Target, a MaoC-like domain-containing protein from the Terrabacteria group: MTTETQTPYWDDVEVGQELPPFERVTDLMNWNRWAATYDEFVPYHMDDEGAKENGQPAVIGQGRIRVSYLHTLVRKWIGDEGAILTLNAQLRGINFKNDVLTCTGHVTDKRVDDDGRHVVDLEMLITNQNGERVTPGAATVELPIRAS

Starting design, a 71-residue minibinder: SFEEDLMRAVITVNVDYEKGTLRISQGETELILPFEPGSGEEAWMSFTEEDIRAVAKTPEQEELAALYIHL

Here is the predicted structure of the unmutated complex.
């Protein structure tokens, strides 16, 4: 949105610093857009009838989309000049229609790695409206340094 | 039940952006898929059910593939 910031410089990052959080209301329109965009037509992710025919009481959300949400959380913070090196996530269970997922993260470390890159370590989390930790994760990113 | 097991399942996903790999794992079982992130805020590449199942070679990997597809 219009509140996007520039890529942070590694020099300015502080351990404990929070990333801008965001929310996603998970609904059928979003999941079917995902299916069409990525050619992922799995019936129990597309509608209630498909879910029932495949042993689920109702349509469920893709776990894979939650990995994309963590990617988005990181990309929004590091901007165009930052690079994601690694990202990991734990997919814990399933999401149902109209869950509200809140994505948060914070800096756990800043360091220079063995290749001389200026990197920042992040811990991340997706929680649902009931406070359940549905997707913990972590990432390491490279950020630019201030040139003088 | 299967539904209860699925609700409690934990799959770990590890993405290496430099190598372009996505590793899914549960316990000592893992599957490795190619990964090519997009340049935007939503960087993702799709795997069909067929693509995911094609990398599974053992019964344990077939079970992990099925869980990842379902989850």
């Amino acid at each position: 949105m219009t509140t996007e910031t520039q890529t942070p410089y590694w020099d300015d990052v502080e351990v404990g610093q929070e990333l801008p959080p965001f929310e996603r209301v998970t609904d059928l329109m979003n999941w079917n857009r995902w299916a069409a965009t990525y050619d992922e037509f799995v019936p129990y992710h597309m509608d209630d009838e498909g879910a029932k025919e495949n042993g689920q009481p109702a349509v469920i959300g893709q776990g894979r989309i939650r990995v994309s949400y963590l990617h988005t959380l990181v990309r929004k913070w590091i901007g165009d000049e930052g690079a994601i090196l690694t990202l990991n996530a734990q997919l814990r269970g399933i999401n149902f229609k109209n869950d509200v997922l809140t994505c948060t993260g914070h800096v756990t470390d800043k360091r220079v790695d063995d290749d001389g890159r200026h990197v920042v370590d992040l811990e991340m989390l997706i929680t649902n409206q009931n406070g359940e930790r549905v997707t913990p994760g972590a990432a390491t990113v490279e950020l630019p340094i201030r040139a003088s | 039940s299967f539904e209860e097991d699925l609700m409690r399942a934990v799959i770990t996903v590890n993405v290496d952006y430099e190598k372009g790999t996505l590793r899914i794992s549960q316990g000592e079982t893992e599957l490795i898929l190619p990964f090519e992130p997009g340049s935007g805020e939503e960087a993702w590449m799709s795997f069909t059910e067929e693509d995911i199942r094609a990398v599974a070679k053992t019964p344990e990997q077939e079970e992990l593939a099925a869980l990842y597809i379902h989850l």

The site centres on a target strand edge running from L85 to G93. Binder residues 9 to 17 pair with it through backbone hydrogen bonds. Around this pairing, the binder's first helix rests on target I94 and F96, its second meets target Y38, V67 and H71, and its fourth lies against target Y44 and R64. All structures and outcomes here are computed predictions, untested by experiment.

Trial 1 makes T12→D and W44→F in the binder, for a predicted gain over the start. On the first strand, threonine only grazes target A89 and Q90, whereas aspartate hydrogen-bonds to Q90, whose amide is a natural partner for a carboxylate. In the second helix, the smaller ring stays on target Y38 but leaves V67. The new bond is a plausible cause, though neither mutation is tested alone. This variant becomes the incumbent, the best design so far and the base for further mutations.

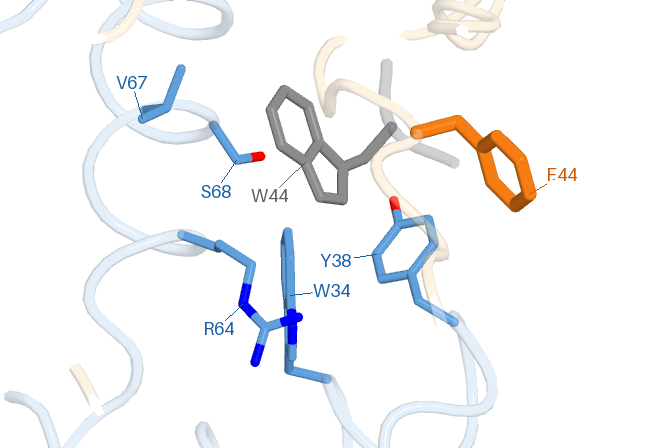
W44→F near target Y38 and V67, with the old side chain gray, the new one orange and target residues blue. Dashes in these pictures mark polar contacts in a single prediction; the discussion ignores those that don't recur across predictions.

Trial 2, V15→L with E42→R, scores level with the incumbent. Leucine keeps the strand's backbone bond to target L87 and adds side-chain packing there. Arginine, in the second helix, gives up a salt bridge to target R33 and a hydrogen bond to Y38, lying against that ring instead. The effects may cancel, and neither mutation is kept.

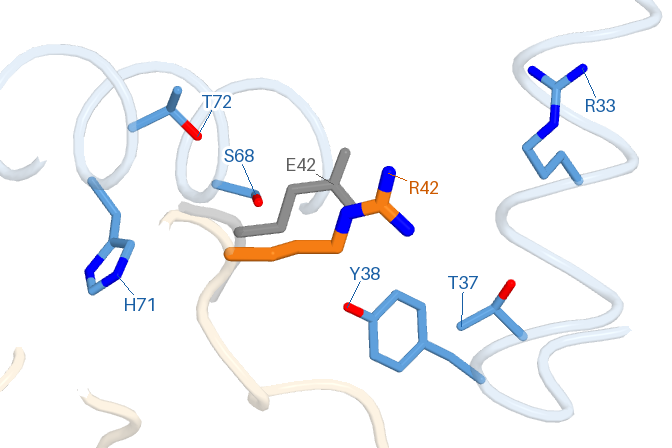
E42→R beside target R33 and Y38.

Trial 3 combines D16→N, A43→Q and F47→L, with no appreciable predicted change. Strand position 16 remains at the fringe of target L85. Glutamine loses alanine's fit against target S68 and H71 and its backbone bonds to Y38 and S68, while leucine loses a loop backbone bond to target R64. The contacts do not explain why this costs so little. The incumbent stands.

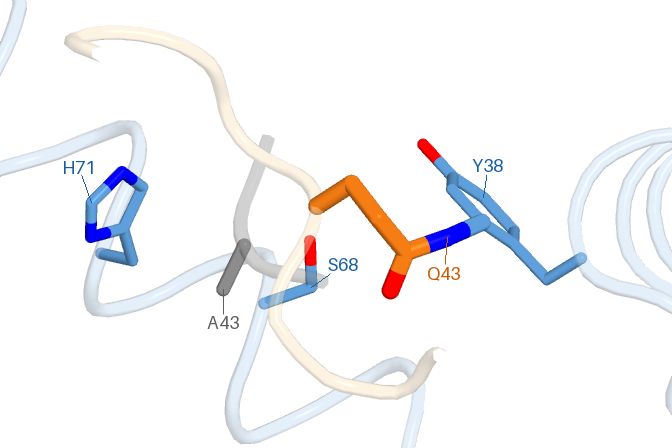
A43→Q with target Y38, S68 and H71.

In trial 4, V15→I, E63→H and L71→M together score above the incumbent. Isoleucine retains the backbone bond to target L87 and also packs against it, adding hydrophobic bulk with the β-branched shape that strands favor. At the binder's C-terminus, flexible methionine keeps the backbone bond to target G63 and the contact with L91 and G93, exchanging I94 for R92. Binder position 63, in the fourth helix, has no lasting target contact in either form. Better packing is a reasonable inference, and all three mutations carry forward.

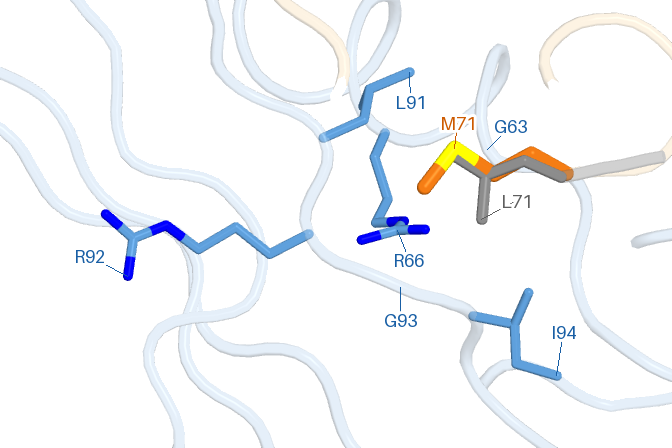
L71→M among target G63, L91, R92, G93 and I94.

Trial 5 introduces L6→F and Y68→H and brings a predicted loss. In the first helix, phenylalanine stays on target I94 but trades Y44 for Q56 and I60, and neighboring binder M7 comes off target F96. In the fourth helix, histidine still meets target R64 but lacks tyrosine's reach to L91. Either change could be responsible, and both are dropped.

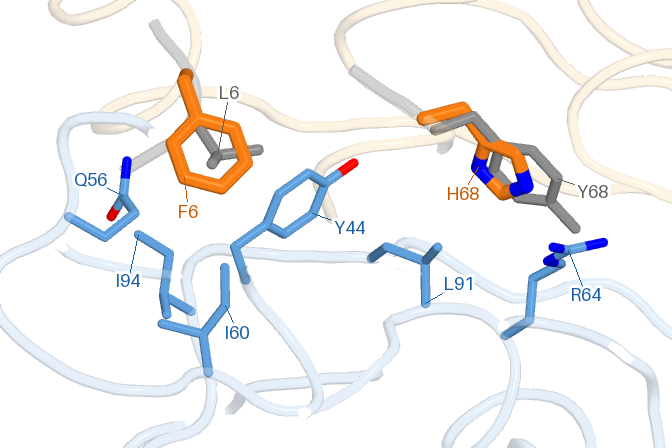
L6→F and Y68→H with target Y44, Q56, I60, R64, L91 and I94.

Trial 6 changes the second helix with E41→D, F44→Q and S46→E, and the result is a tie. The shorter aspartate keeps a backbone bond to target T72 but loses the salt bridge to K76. Glutamine rests on target Y38, which phenylalanine only brushes in this incumbent, and binder position 46 stays out of contact. The salt bridge appears dispensable in this combination, but nothing is adopted.

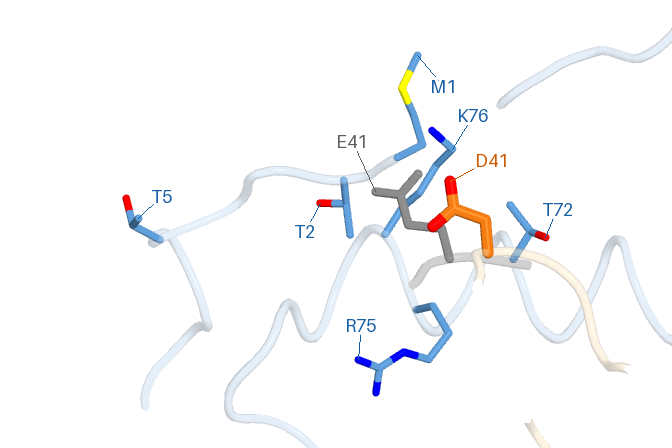
E41→D near target T72, R75 and K76.

With D12→T and Y68→R, trial 7 scores far below the incumbent. Threonine forfeits the hydrogen bond to target Q90. Arginine abandons tyrosine's place on target R64 and L91 and merely skims V42, perhaps repelled by the positive charge of R64. Binder A9 also loses its backbone bond to target G93, and binder M7 leaves target I94 and F96. The variant is discarded.

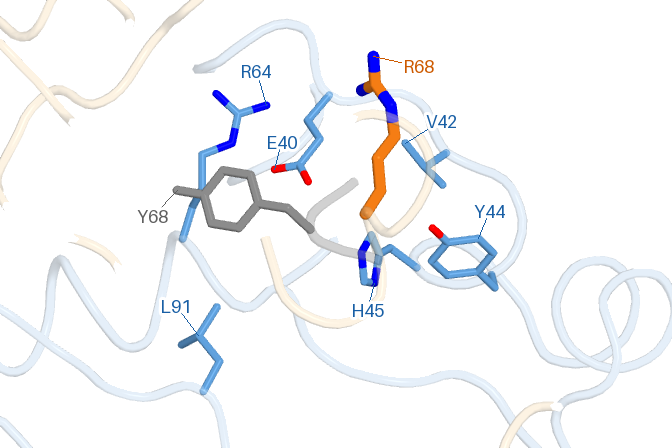
Y68→R with target V42, R64 and L91.

Trial 8 makes L6→W, I15→S and E42→Q, for a large predicted loss. Serine touches target R117 in place of isoleucine's packing and backbone bond at L87. Tryptophan lands on target R92, away from Y44 and I94, and glutamine meets target Y38. The whole binder shifts, so that its M7 pairs with target L91 and its A9 parts from target G93. Removing a hydrophobic strand anchor while enlarging the first helix may unseat the pairing. None of the three is retained.

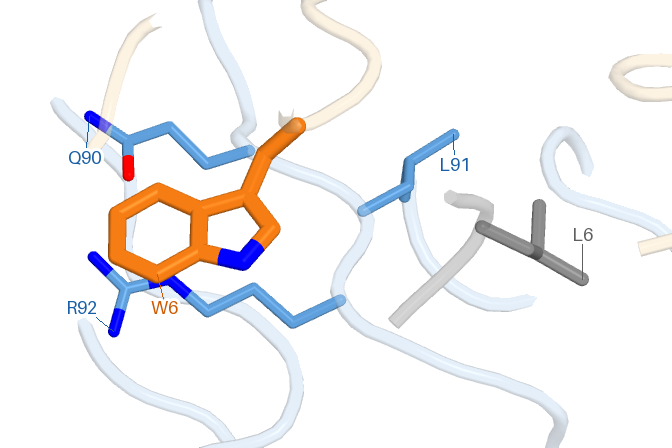
L6→W near target Q90, L91 and R92, with the old binder laid onto the new pose.

E3→K and A43→E leave the prediction essentially unchanged in trial 9. Near the binder's N-terminus, lysine loses only a faint contact with target Q56. Glutamate replaces alanine's packing and bonds around target Y38, S68 and H71 with a backbone bond to H71. As in trial 3, binder position 43 seems to tolerate a longer polar side chain. The incumbent remains.

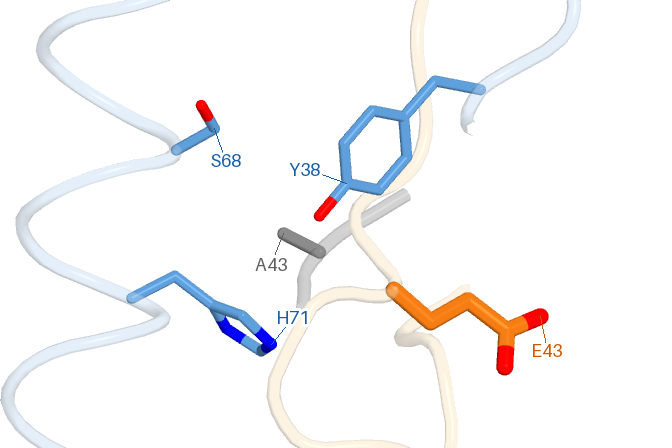
A43→E beside target Y38, S68 and H71.

Trial 10 pairs N14→T with S46→M and scores about the same as the incumbent. On the strand, threonine lies against target N88 as asparagine does. Methionine reaches target W34, Y38 and R64 from a position that had no stable contact. Added contact evidently need not improve a design, and the pair is set aside.

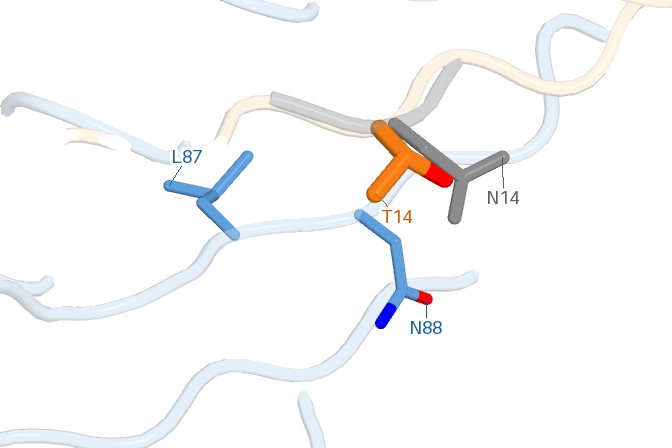
N14→T next to target L87 and N88.

Trial 11, L6→W with S46→Y, scores below the incumbent. Tyrosine, like the serine it replaces, makes no lasting contact. Tryptophan behaves like the phenylalanine of trial 5, leaving target Y44 for Q56 and I60 while staying on I94, and binder M7 loses target I94 and F96. This suggests that a bulky ring at binder position 6 displaces its neighbor. Neither mutation is kept.

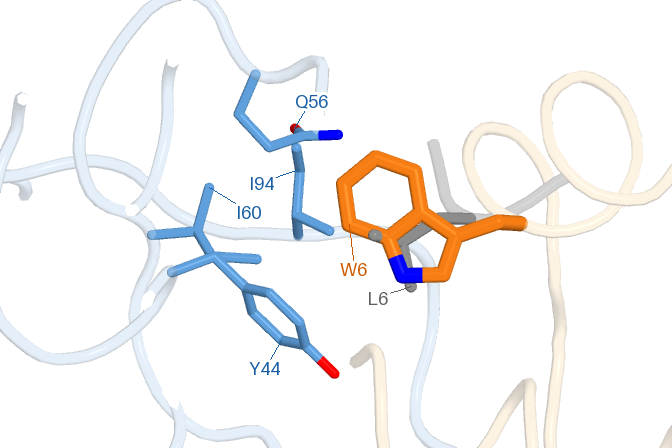
L6→W among target Y44, Q56, I60 and I94.

In trial 12, F47→I and Y68→E give neither a predicted gain nor a loss. Glutamate gives up tyrosine's contact with target L91, but still lies along R64 and forms a salt bridge with it. Isoleucine's backbone bonds to the same arginine, and binder E41 gains a salt bridge to target R24. These polar interactions may offset the missing aromatic packing. The incumbent is unchanged.

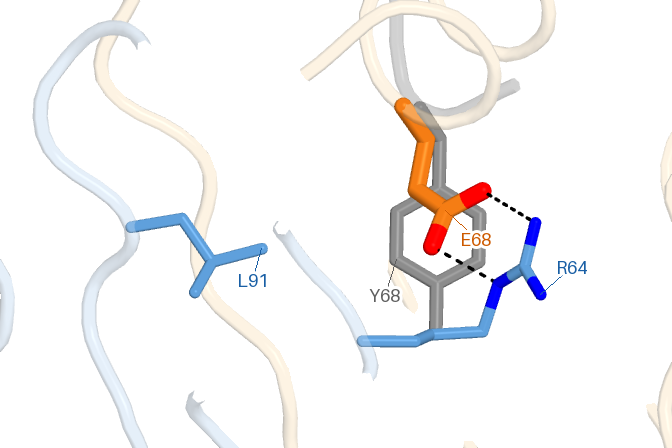
Y68→E with target R64 and L91.

Trial 13 makes A9→S and P34→H, and a predicted gain follows. In the loop before the first strand, serine makes the same backbone bond to target G93 as alanine. Binder position 34, on the third strand, has no steady target contact before or after. Elsewhere, binder E41 gains packing on target H71 and a salt bridge to R75, while binder M7 and Y17 shed some packing. Contacts at the mutated positions do not explain the gain. Both mutations enter the incumbent.

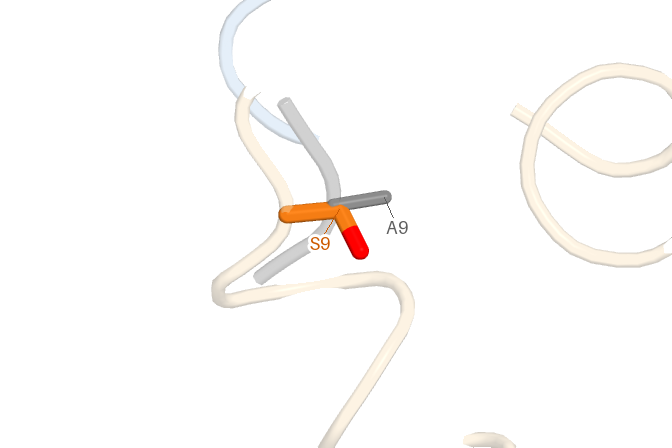
A9→S, with no target residue close enough to be drawn.

Trial 14 combines D12→W, V13→N and T48→Y and scores far below the new incumbent. The variant cannot be placed reliably on the target, so only the old contacts offer clues. Aspartate bonds to target Q90, valine sits against target V67 and L91 while pairing with A89, and the loop threonine is peripheral. A polar amide in that hydrophobic spot, beside a bulky replacement for the aspartate, plausibly disrupts the strand pairing. All three are dropped.

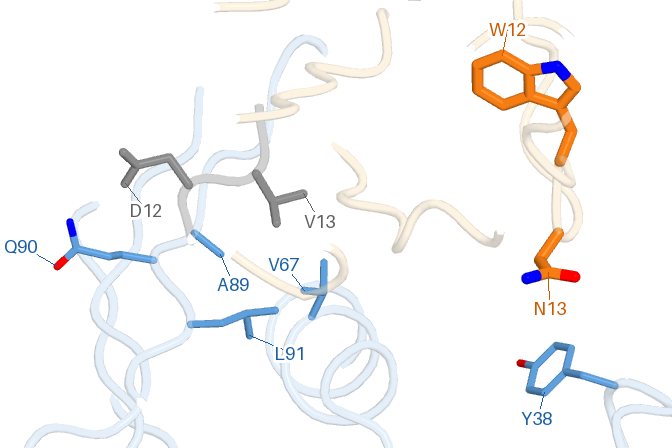
V13→N and D12→W near target V67, A89, Q90 and L91, with the variant laid onto the earlier design's pose.

L6→Q and M71→S produce a predicted loss in trial 15. Glutamine lets go of target I94. Serine makes backbone bonds to target H45 and G63 but loses methionine's packing across L91, R92 and G93. Binder S9 also loses its bond to target G93. The new hydrogen bonds seem a poor exchange for nonpolar contact, and the incumbent holds.

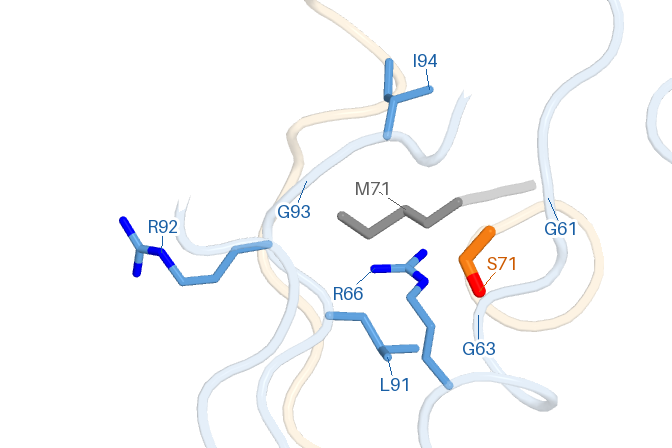
M71→S among target G63, L91, R92 and G93.

Trial 16 makes E42→D and M45→E in the second helix and scores below the incumbent. Either acid at binder position 42 only grazes target Y38. Methionine lies across target Y38, S68 and H71, whereas glutamate packs against W34 and Y38 and hydrogen-bonds to Y38 and S68. Binder E49 also loses its salt bridge to target R64. Partly burying a charge may cost more than the new bonds return. The pair is not carried forward.

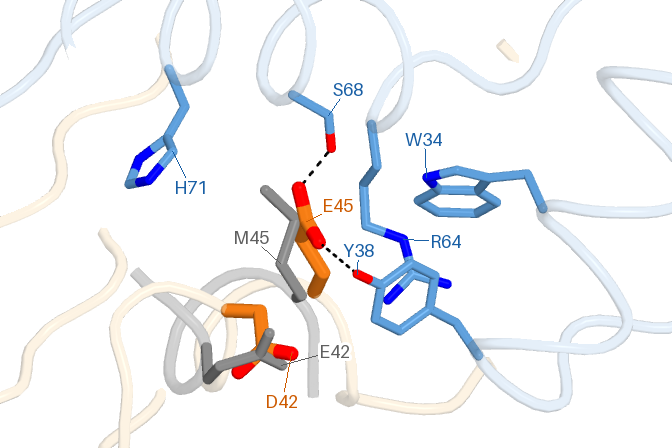
M45→E and E42→D with target W34, Y38, R64, S68 and H71.

Trial 17, D12→R with Y68→D, brings a large predicted loss. Arginine loses the hydrogen bond to target Q90, and aspartate holds neither R64 nor L91 of the target. Binder E49 and I52 come away from target R64 too. Since glutamate is tolerated at binder position 68 in trial 12, aspartate may simply be too short, although the change at position 12 could account for much of the loss. Both are rejected.

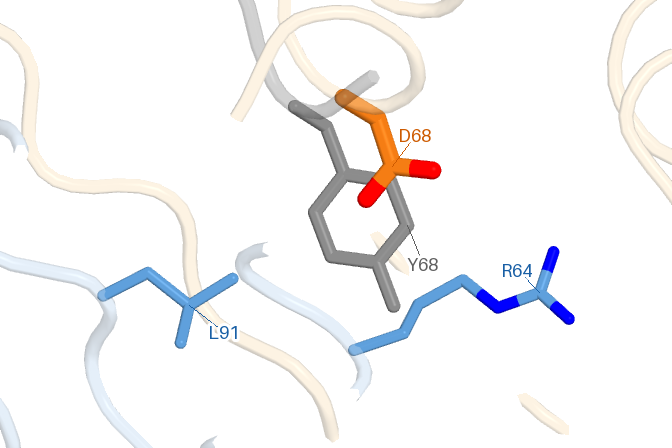
Y68→D near target R64 and L91.

The best design overall is the incumbent from trial 13, carrying A9→S, T12→D, V15→I, P34→H, W44→F, E63→H and L71→M. It scores far above the start, and its interface is predicted with confidence.

Final design: SFEEDLMRSVIDVNIDYEKGTLRISQGETELILHFEPGSGEEAFMSFTEEDIRAVAKTPEQEHLAALYIHM

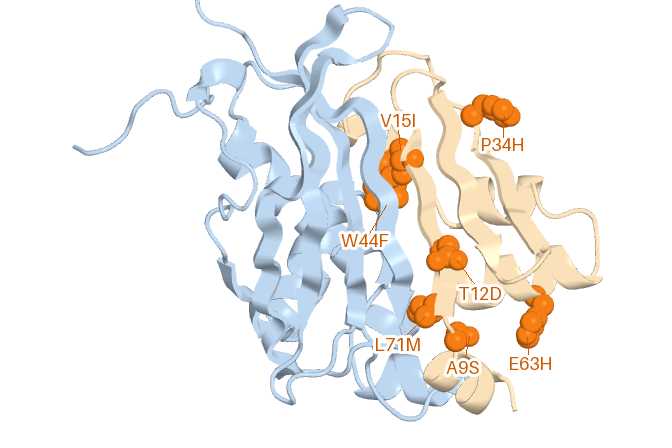
The final complex, with the target pale blue, the binder pale orange and side chains that differ from the start as orange spheres.

Against this target, the predictions favor a binder strand paired along target L85 to G93, with side chains matched to that edge: valine at 13 against target V67 and L91, isoleucine at 15 against target L87, and aspartate at 12 for target Q90. Every variant that removes this aspartate shows a large predicted loss, though always alongside other mutations. Binder Y17, never varied, finishes the pairing and rests on target H71, I84 and L85.

Around the strand, the predictions favor medium-sized hydrophobic residues: leucine at binder position 6 for target I94, methionine at 45 for target Y38, S68 and H71, and methionine at 71 for target L91 to G93. Binder position 68 appears to need a side chain that lies along target R64, either tyrosine, which also reaches L91, or glutamate, which pairs with the charge. Binder positions 3, 14, 16, 43 and 47 look more permissive. The changes to avoid, each inferred from combined mutations, are aromatic rings or glutamine at 6, small polar residues at 13, 15 or 71, a negative charge at 45, and arginine, aspartate or possibly histidine at 68.